The target was an NlpC/P60 family protein from Kocuria.

Target sequence: MAGSAQSYKGSPYVWGGTTPGGWDCSGFTQYVYAQNGIDLPRTAAAQGAAGTPTSNPQPGDLVIQNGGGHVGIYLGNGQMISALNPGQGTQVHPVSAMSVDYYATFA

Starting antibody Fv: VH: EVQLVQSGGGLVQPGRSLRLSCTASGFTFRDGDMSWVRQAPGKGLEWVGFIDTTLYGATTEYAASVKGRFTISRDDSKSIAYLQMNSLKTEDTAVYYCTRKENSVTYWGQGTLVTVSS VL: DVVMTQSPLSLPVTPGEPASISCRSSQSLLHVSGINVLDWYLQKPGQSPQLLIYLASNRFSGVPDRFSGSGSGTDFTLKISRVEAEDVGVYYCMQSLDPVIYTFGPGTKVDIK

Backbone model:
């Protein structure tokens, strides 16, 4: 999960997209999780709601941020990968870059 | 070029069923979701529902006005989206459009008239 | 639920003059990614809706430059700098902040005086 997610660093951000050629934050997580046999719902908020909240996140768990408006994949050590916005694309960045609502696991 | 060609409309009595088809070309059909929108005669546009890709479980969502009566499905091998309409009511009378979002742009079919009348 | 309103609902125009249509939403359409998720469509009589402007201000390919969109958050405007006879029809704004659920404004009917 976490390792395969990092292979998409640099992929462009496209609103409403769900493929490596262009995706939004929840489209990115949908794609990575589908490659690992897990079907996520389409939106960031719904993805968080579908998982189990955890206070001890593991690499590969979802990070829900900005009041349910953003989602990415935890990489460990306070780092995550997410599709941020059209200017930045898909990047590895600290979880502290945005307000964390909670972490969700699908273990 | 993206094309959405619709079929299956007509006149039906209340309580009956009808299935609409939307055949797609000019893009990789299986890579995106499909949606349905309707427009009652002389009225505005109303979202009906959507179906996600098969890769993501082909899950569906519906407007409250049709939930439990309408079912959206897809056949990726034929590049067709379907709208199965059961227990039709007179207020379901509308032109029905299938839609597809590609690169932030929404494409529309030509529309199919469904008339529910005794 | 997001409520969309448009003003005016009916807009009689003289060709060659400017026109302006307002769209308001009950919730901000500014996504945390910085994108305003608001589109504009024209539906000509007897036709399916045609995209004019996507994501608040981007003119779709082939749309004349007399059409422009602006606004952010809850207030958006479509402007036609010089109305032509072919511009008659109903103009709809649409939000899709949840990218799979569409909410349309009630429409603005543009007619020649």
């Amino acid at each position: 999960m976490a390792g395969s997610a990092q292979s998409y660093k640099g992929s462009p951000y496209v609103w409403g997209g769900t493929t490596p050629g262009g995706w939004d934050c929840s489209g990115f997580t949908q794609y990575v999780y589908a490659q690992n046999g897990i079907d996520l719902p389409r939106t960031a908020a719904a993805q968080g709601a579908a998982g189990t909240p955890t206070s001890n996140p593991q690499p590969g768990d979802l990070v829900i941020q900005n009041g349910g408006g953003h989602v990415g994949i935890y990489l460990g050590n306070g780092q995550m990968i997410s599709a941020l916005n059209p200017g930045q694309g898909t990047q590895v960045h600290p979880v502290s870059a945005m307000s964390v609502d909670y972490y969700a696991t699908f273990a | 070029e993206v094309q959405l060609v619709q079929s299956g409309g007509g006149l039906v009595q209340p309580g009956r069923s009808l299935r609409l088809s939307c055949t797609a070309s000019g893009f990789t059909f299986r890579d995106g979701d499909m949606s349905w929108v309707r427009q009652a005669p002389g009225k505005g546009l109303e979202w009906v529902g959507f179906i996600d890709t098969t890769l993501y479980g082909a899950t569906t969502e519906y407007a409250a006005s049709v939930k439990g009566r309408f079912t959206i499905s897809r056949d990726d091998s034929k590049s067709i989206a379907y709208l199965q309409m059961n227990s039709l009511k007179t207020e379901d009378t509308a032109v029905y459009y299938c839609t597809r979002k590609e690169n932030s742009v929404t494409y529309w079919g030509q529309g199919t008239l469904v008339t529910v009348s005794s | 639920d997001v409520v969309m309103t448009q003003s005016p609902l009916s807009l009689p125009v003289t060709p060659g003059e400017p026109a302006s249509i307002s769209c308001r939403s009950s919730q901000s359409l500014l996504h945390v990614s910085g994108i305003n998720v608001l589109d504009w469509y024209l539906q000509k009589p007897g036709q399916s809706p045609q995209l004019l402007i996507y994501l608040a201000s981007n003119r779709f390919s082939g749309v004349p430059d007399r059409f422009s969109g602006s606004g952010s958050g809850t207030d958006f405007t479509l402007k036609i700098s010089r109305v032509e006879a072919e511009d008659v029809g109903v103009y709809y704004c649409m939000q899709s902040l949840d990218p799979v659920i569409y909410t349309f404004g009630p429409g603005t009917k543009v007619d020649i005086k």

All complexes were modeled, and all binding outcomes were predicted from them rather than measured.

## Variant 1: H:Y56Q

The H:Y56Q variant underperformed the starting design in predicted binding. (H: and L: mark the antibody's heavy and light chains, target residues have no prefix, and each chain is numbered sequentially.) The CDR-H2 tyrosine had hydrogen-bonded to the T18 backbone and lain against T18, Q30, Y31 and A34. The variant could not be placed reliably on the target, possibly because glutamine lacks the ring's broad packing surface. The starting design remained the current lead.

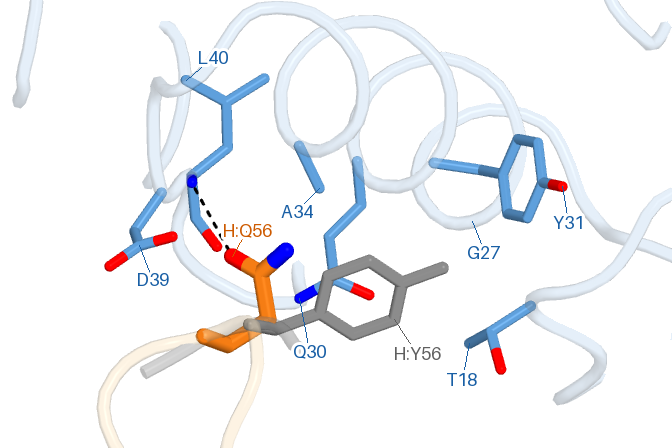
H:Y56Q near target T18, Q30, Y31 and A34, with the old side chain in gray, the new one in orange and target residues in blue. In every panel, a dashed line is a polar contact in that particular model; a bond that most other predictions lack is treated as absent in the text.

## Variant 2: L:S33R + L:V37I

L:S33R + L:V37I was predicted to disfavor complex formation and was dropped. In CDR-L1, L:S33 had hydrogen-bonded to Y13 and contacted N85, while L:V37 rested against W15. No dependable binding orientation emerged. Either larger side chain might have crowded these aromatic residues, but their effects were not separated.

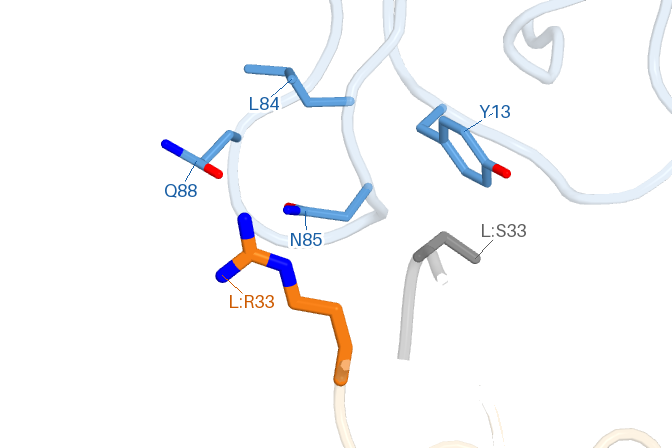
L:S33R, overlaid on the earlier design's pose, near target Y13, L84 and N85.

## Variant 3: H:D31N + L:P99E

Predicted binding strength for H:D31N + L:P99E was higher than for the current lead. In CDR-H1, H:D31 had only grazed T18 and T19, whereas asparagine contacted T19 and hydrogen-bonded to T18 through its own backbone. In CDR-L3, glutamate preserved proline's packing against W15 and R42, adding a salt bridge to R42 and a hydrogen bond to the G16 backbone, although it approached the like-charged D24. L:I35 and L:L55 also gained contact with W15. Neither mutation could be credited alone, and both were carried forward.

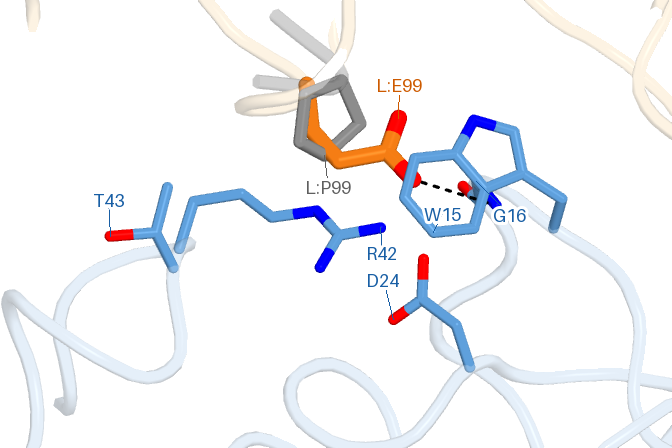
L:P99E among target W15, G16, D24 and R42.

## Variant 4: H:D33F

With H:D33F in place, the binder roughly matched the current lead in predicted binding. The CDR-H1 aspartate had made only marginal contact with R42, and phenylalanine merely brushed G16 and R42. The ring apparently engaged too little surface to matter, and the mutation was not kept.

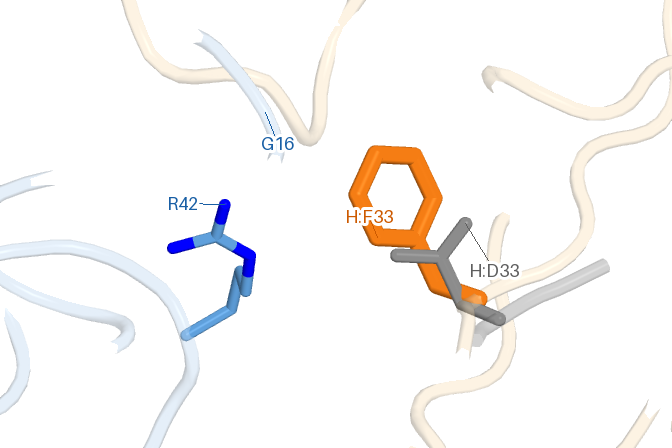
H:D33F beside target G16 and R42.

## Variant 5: H:T53I + H:Y56R + L:V37I

For H:T53I + H:Y56R + L:V37I, the prediction was greatly weakened binding relative to the current lead. H:T53, in CDR-H2, had made no consistent target contact, but H:Y56 had packed against the surface around Q30 and Y31, and L:V37 against W15. The variant lacked a credible placement and was discarded. Exchanging an aromatic ring for a flexible cation was one plausible cause.

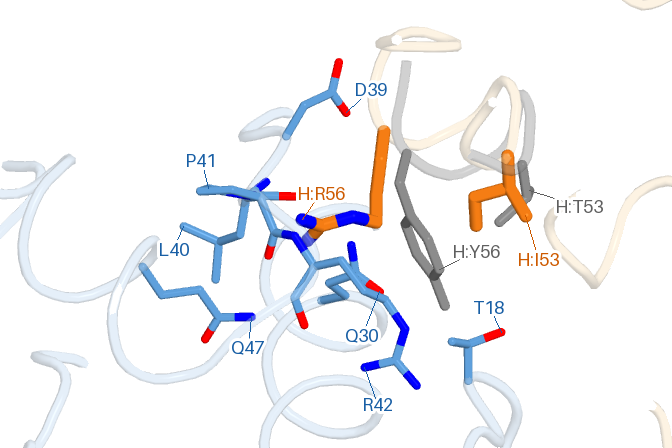
H:Y56R and H:T53I, superimposed on the earlier pose, near target T18, Q30, D39 and R42.

## Variant 6: H:Y56W + H:G57H + H:S104G

The H:Y56W + H:G57H + H:S104G variant fell far short of the current lead in predicted binding. It enlarged both the CDR-H2 tyrosine and the adjacent glycine, which had skimmed D39, and removed a CDR-H3 serine that hydrogen-bonded to the W15 backbone. Its orientation was uncertain, so crowding in CDR-H2 and a looser CDR-H3 remained conjectures. None of the mutations was retained.

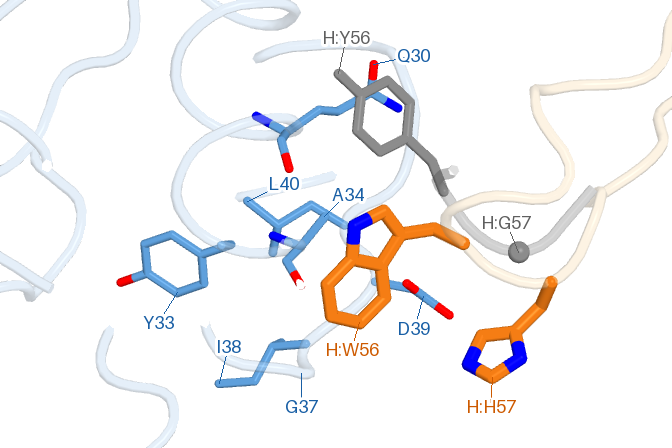
H:Y56W and H:G57H, overlaid on the earlier pose, near target Q30, A34, I38 and D39.

## Variant 7: H:G57I + L:L97G

H:G57I + L:L97G was predicted to strongly disfavor complex formation and was set aside. H:G57 had only brushed D39, as had the CDR-L3 leucine W15, and the variant gave no reliable complex. Such slight contacts did not explain the loss. Because glycine permits unusual backbone angles, removing or introducing it may have reshaped either loop.

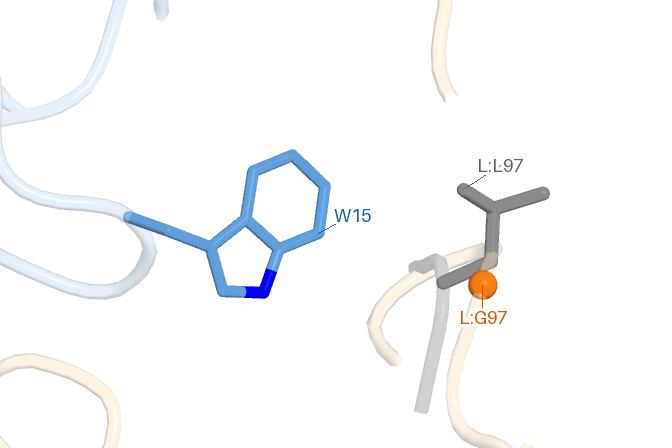
L:L97G beside target W15.

## Variant 8: H:D52T + H:T53W + L:S33R

Computed binding strength for H:D52T + H:T53W + L:S33R was far lower than for the current lead, which was retained. H:D52 in CDR-H2 had hydrogen-bonded to Q30, and L:S33 to Y13, while H:T53 had no stable partner. The variant could not be positioned with confidence. Lost hydrogen bonds or the bulk of tryptophan and arginine could have contributed.

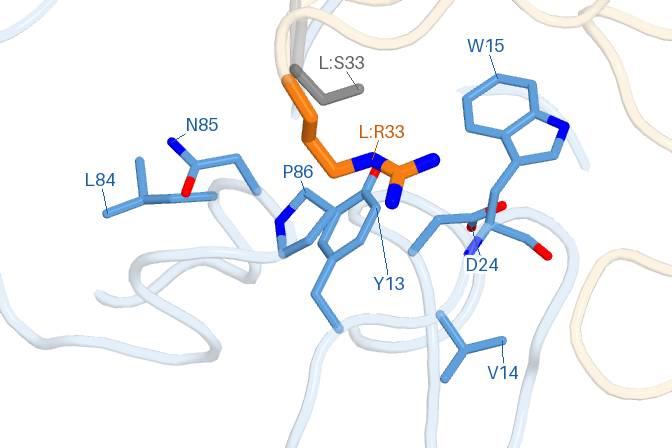
L:S33R, superimposed on the earlier pose, near target Y13, W15, N85 and P86.

## Variant 9: L:E99L

With L:E99L in place, the binder was predicted to bind about as well as the current lead. Leucine maintained the CDR-L3 packing against W15 and R42. It gave up the R42 salt bridge and the G16 hydrogen bond, but also removed the negative charge near D24. These effects may have canceled, suggesting that the charge offered little net benefit. The current lead kept glutamate.

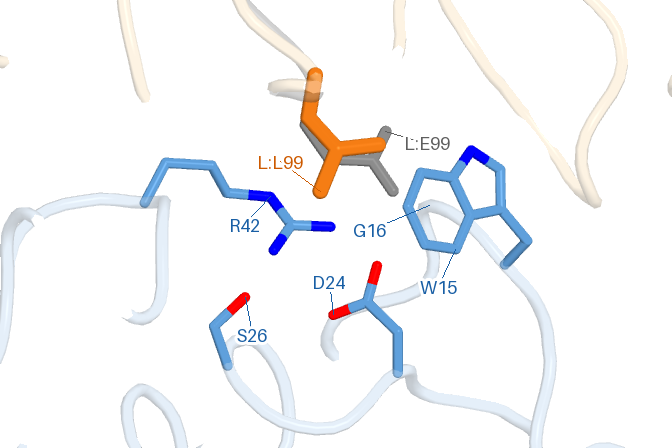
L:E99L among target W15, G16, D24 and R42.

## Variant 10: H:D52N + L:I35K

The prediction for H:D52N + L:I35K was much weaker binding than for the current lead. H:D52 had hydrogen-bonded to Q30, and L:I35 in CDR-L1 had nestled against Y13, W15 and P86. No trustworthy arrangement was obtained, and the pair was dropped. Burying a charged lysine among those rings would probably be costly, although the heavy-chain mutation could also have mattered.

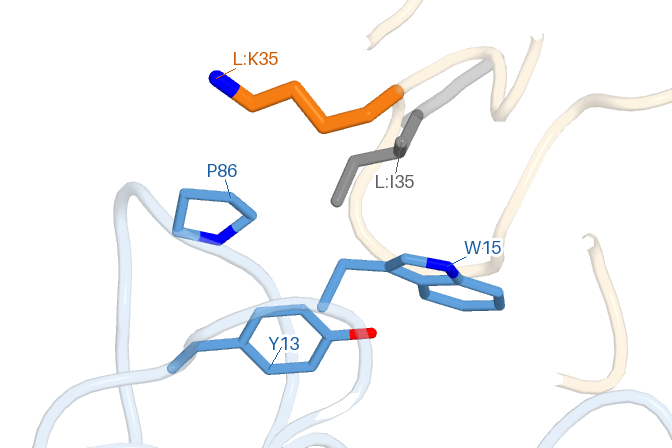
L:I35K, overlaid on the earlier pose, beside target Y13, W15 and P86.

## Variant 11: H:L55G

The H:L55G variant far outperformed the current lead in predicted binding and replaced it. The CDR-H2 leucine had only grazed A34 and D39, and glycine scarcely reached D39, but the binder shifted on the target. H:D52 exchanged its Q30 hydrogen bond for one to the R42 backbone and packed against P41. H:N31 left T19, and its backbone hydrogen bond moved from T18 to Q30. The gain therefore seemed indirect: glycine's small size or flexibility may have let neighboring residues seat more favorably.

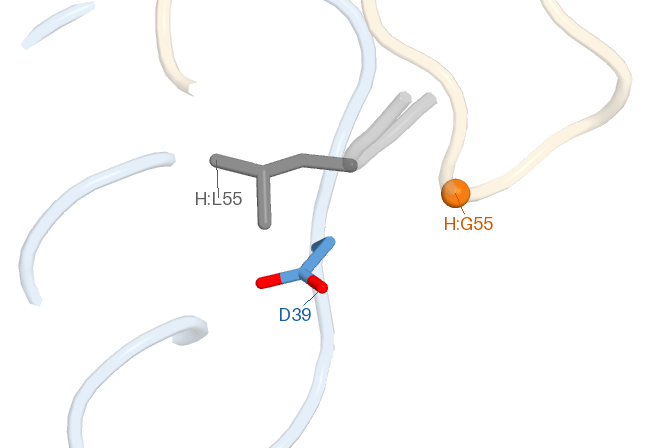
H:L55G near target D39, with the previous binder overlaid on the new pose.

## Variant 12: H:T53M + H:G55V

H:T53M + H:G55V was expected from the model to strongly disfavor complex formation. In the current lead, H:T53 now hydrogen-bonded to the L40 backbone; methionine, lacking a hydroxyl, lay against T18 instead. Valine made only glancing contact with A34 and D39. The binder shifted again: H:D52 returned from P41 and R42 to Q30, H:N31 left Q30 and regained T19, and H:F50 met R42. This partial reversal suggested that threonine, glycine or both supported the preferred orientation, and both stayed.

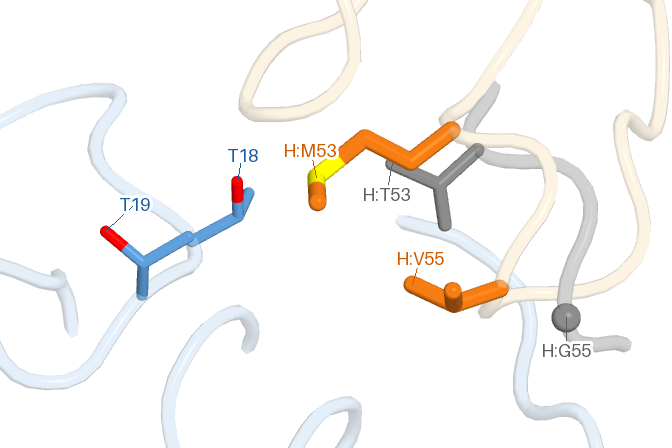
H:T53M and H:G55V with target T18 and T19, the previous binder superimposed on the new pose.

## Variant 13: H:S104K + L:S33T + L:L97Y

Modeled binding strength for H:S104K + L:S33T + L:L97Y was far below that of the current lead. H:S104 had hydrogen-bonded to the W15 backbone through both its backbone and its side chain, L:S33 had contacted Y13 and N85, and L:L97 had lightly touched W15. The variant found no well-defined orientation and was discarded. Every mutation added bulk around Y13 or W15, making crowding plausible.

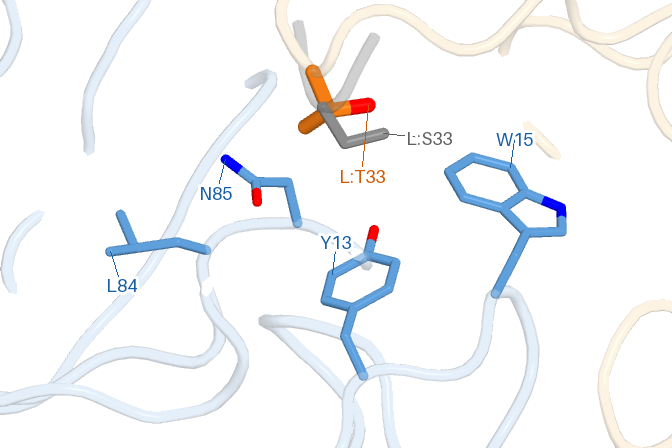
L:S33T, overlaid on the earlier pose, near target Y13, W15 and N85.

## Variant 14: L:L55W

With L:L55W in place, the binder was predicted to underperform the current lead by a wide margin. This CDR-L2 leucine had rested against W15, and its replacement alone left the complex without a reliable geometry. The larger indole probably did not fit beside the target's tryptophan. Leucine was retained.

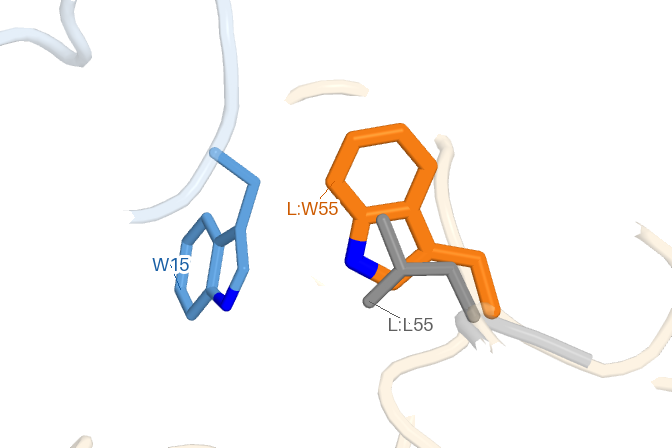
L:L55W, superimposed on the earlier pose, beside target W15.

## Variant 15: H:D33F + H:K101Y + L:E99L

For H:D33F + H:K101Y + L:E99L, predicted binding improved relative to the current lead, and all three mutations were kept. In CDR-H3, lysine had contacted only G16, whereas tyrosine also packed against W15 and hydrogen-bonded to it. H:F33 lay against R42, which aspartate had hardly reached. L:E99 no longer had its salt bridge in the current lead but remained near D24; leucine removed that charge, preserved contact with W15 and T43, and added R42. H:Y56 lost contact with L40. H:D33F and L:E99L had each been roughly neutral, but before the binder shifted, so the gain could not be assigned to H:K101Y alone.

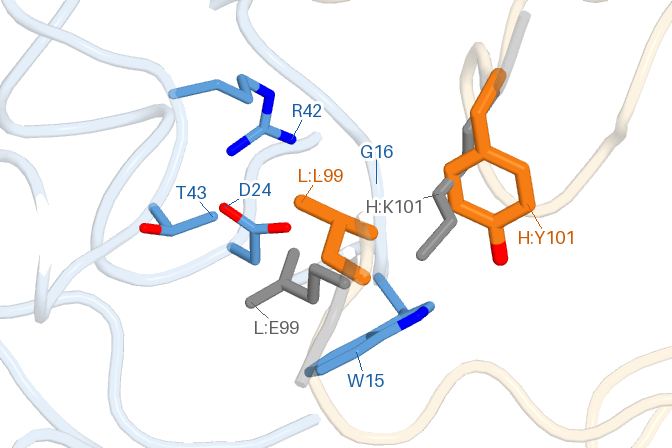
L:E99L and H:K101Y among target W15, G16, D24, R42 and T43.

## Final design and target preferences

Variant 15 was the best design overall, with far stronger predicted binding than the start. It carried H:D31N + H:D33F + H:L55G + H:K101Y + L:P99L.

Final sequence: VH: EVQLVQSGGGLVQPGRSLRLSCTASGFTFRNGFMSWVRQAPGKGLEWVGFIDTTGYGATTEYAASVKGRFTISRDDSKSIAYLQMNSLKTEDTAVYYCTRYENSVTYWGQGTLVTVSS VL: DVVMTQSPLSLPVTPGEPASISCRSSQSLLHVSGINVLDWYLQKPGQSPQLLIYLASNRFSGVPDRFSGSGSGTDFTLKISRVEAEDVGVYYCMQSLDLVIYTFGPGTKVDIK

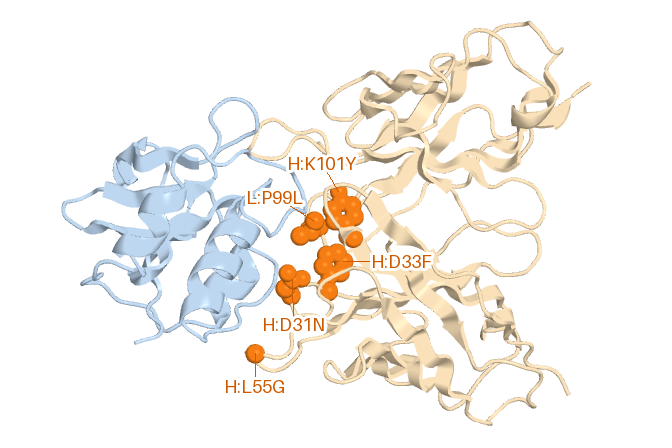
The final complex, with the target in pale blue, the binder in pale orange and side chains that differ from the start as orange spheres.

The predictions favored enclosing target W15 with aliphatic side chains (L:I35, L:V37, L:L55 and L:L99) and rings (L:H31 and H:Y101). Small polar residues completed this region, with H:S104 bonding to the W15 backbone and L:S33 contacting N85. Target R42 accepted nonpolar packing from H:F33 and L:L99 without requiring a salt bridge.

In CDR-H2, the predictions favored glycine at H:55, the only mutation shown to help by itself, and the short polar H:D52 and H:T53, which bonded to the R42 and L40 backbones. The aromatic H:Y56 covered I38, D39, P41, A50 and F106. From CDR-H1, H:R30 formed a salt bridge with D39, and H:N31 hydrogen-bonded to T18 and Q30.

The predictions disfavored glutamine at H:56 and tryptophan at L:55. Less certainly, because these were tested only in combinations, they argued against enlarging L:S33, L:V37, H:T53 or H:G57, placing a charge at L:35, or replacing H:D52, H:S104 or L:L97.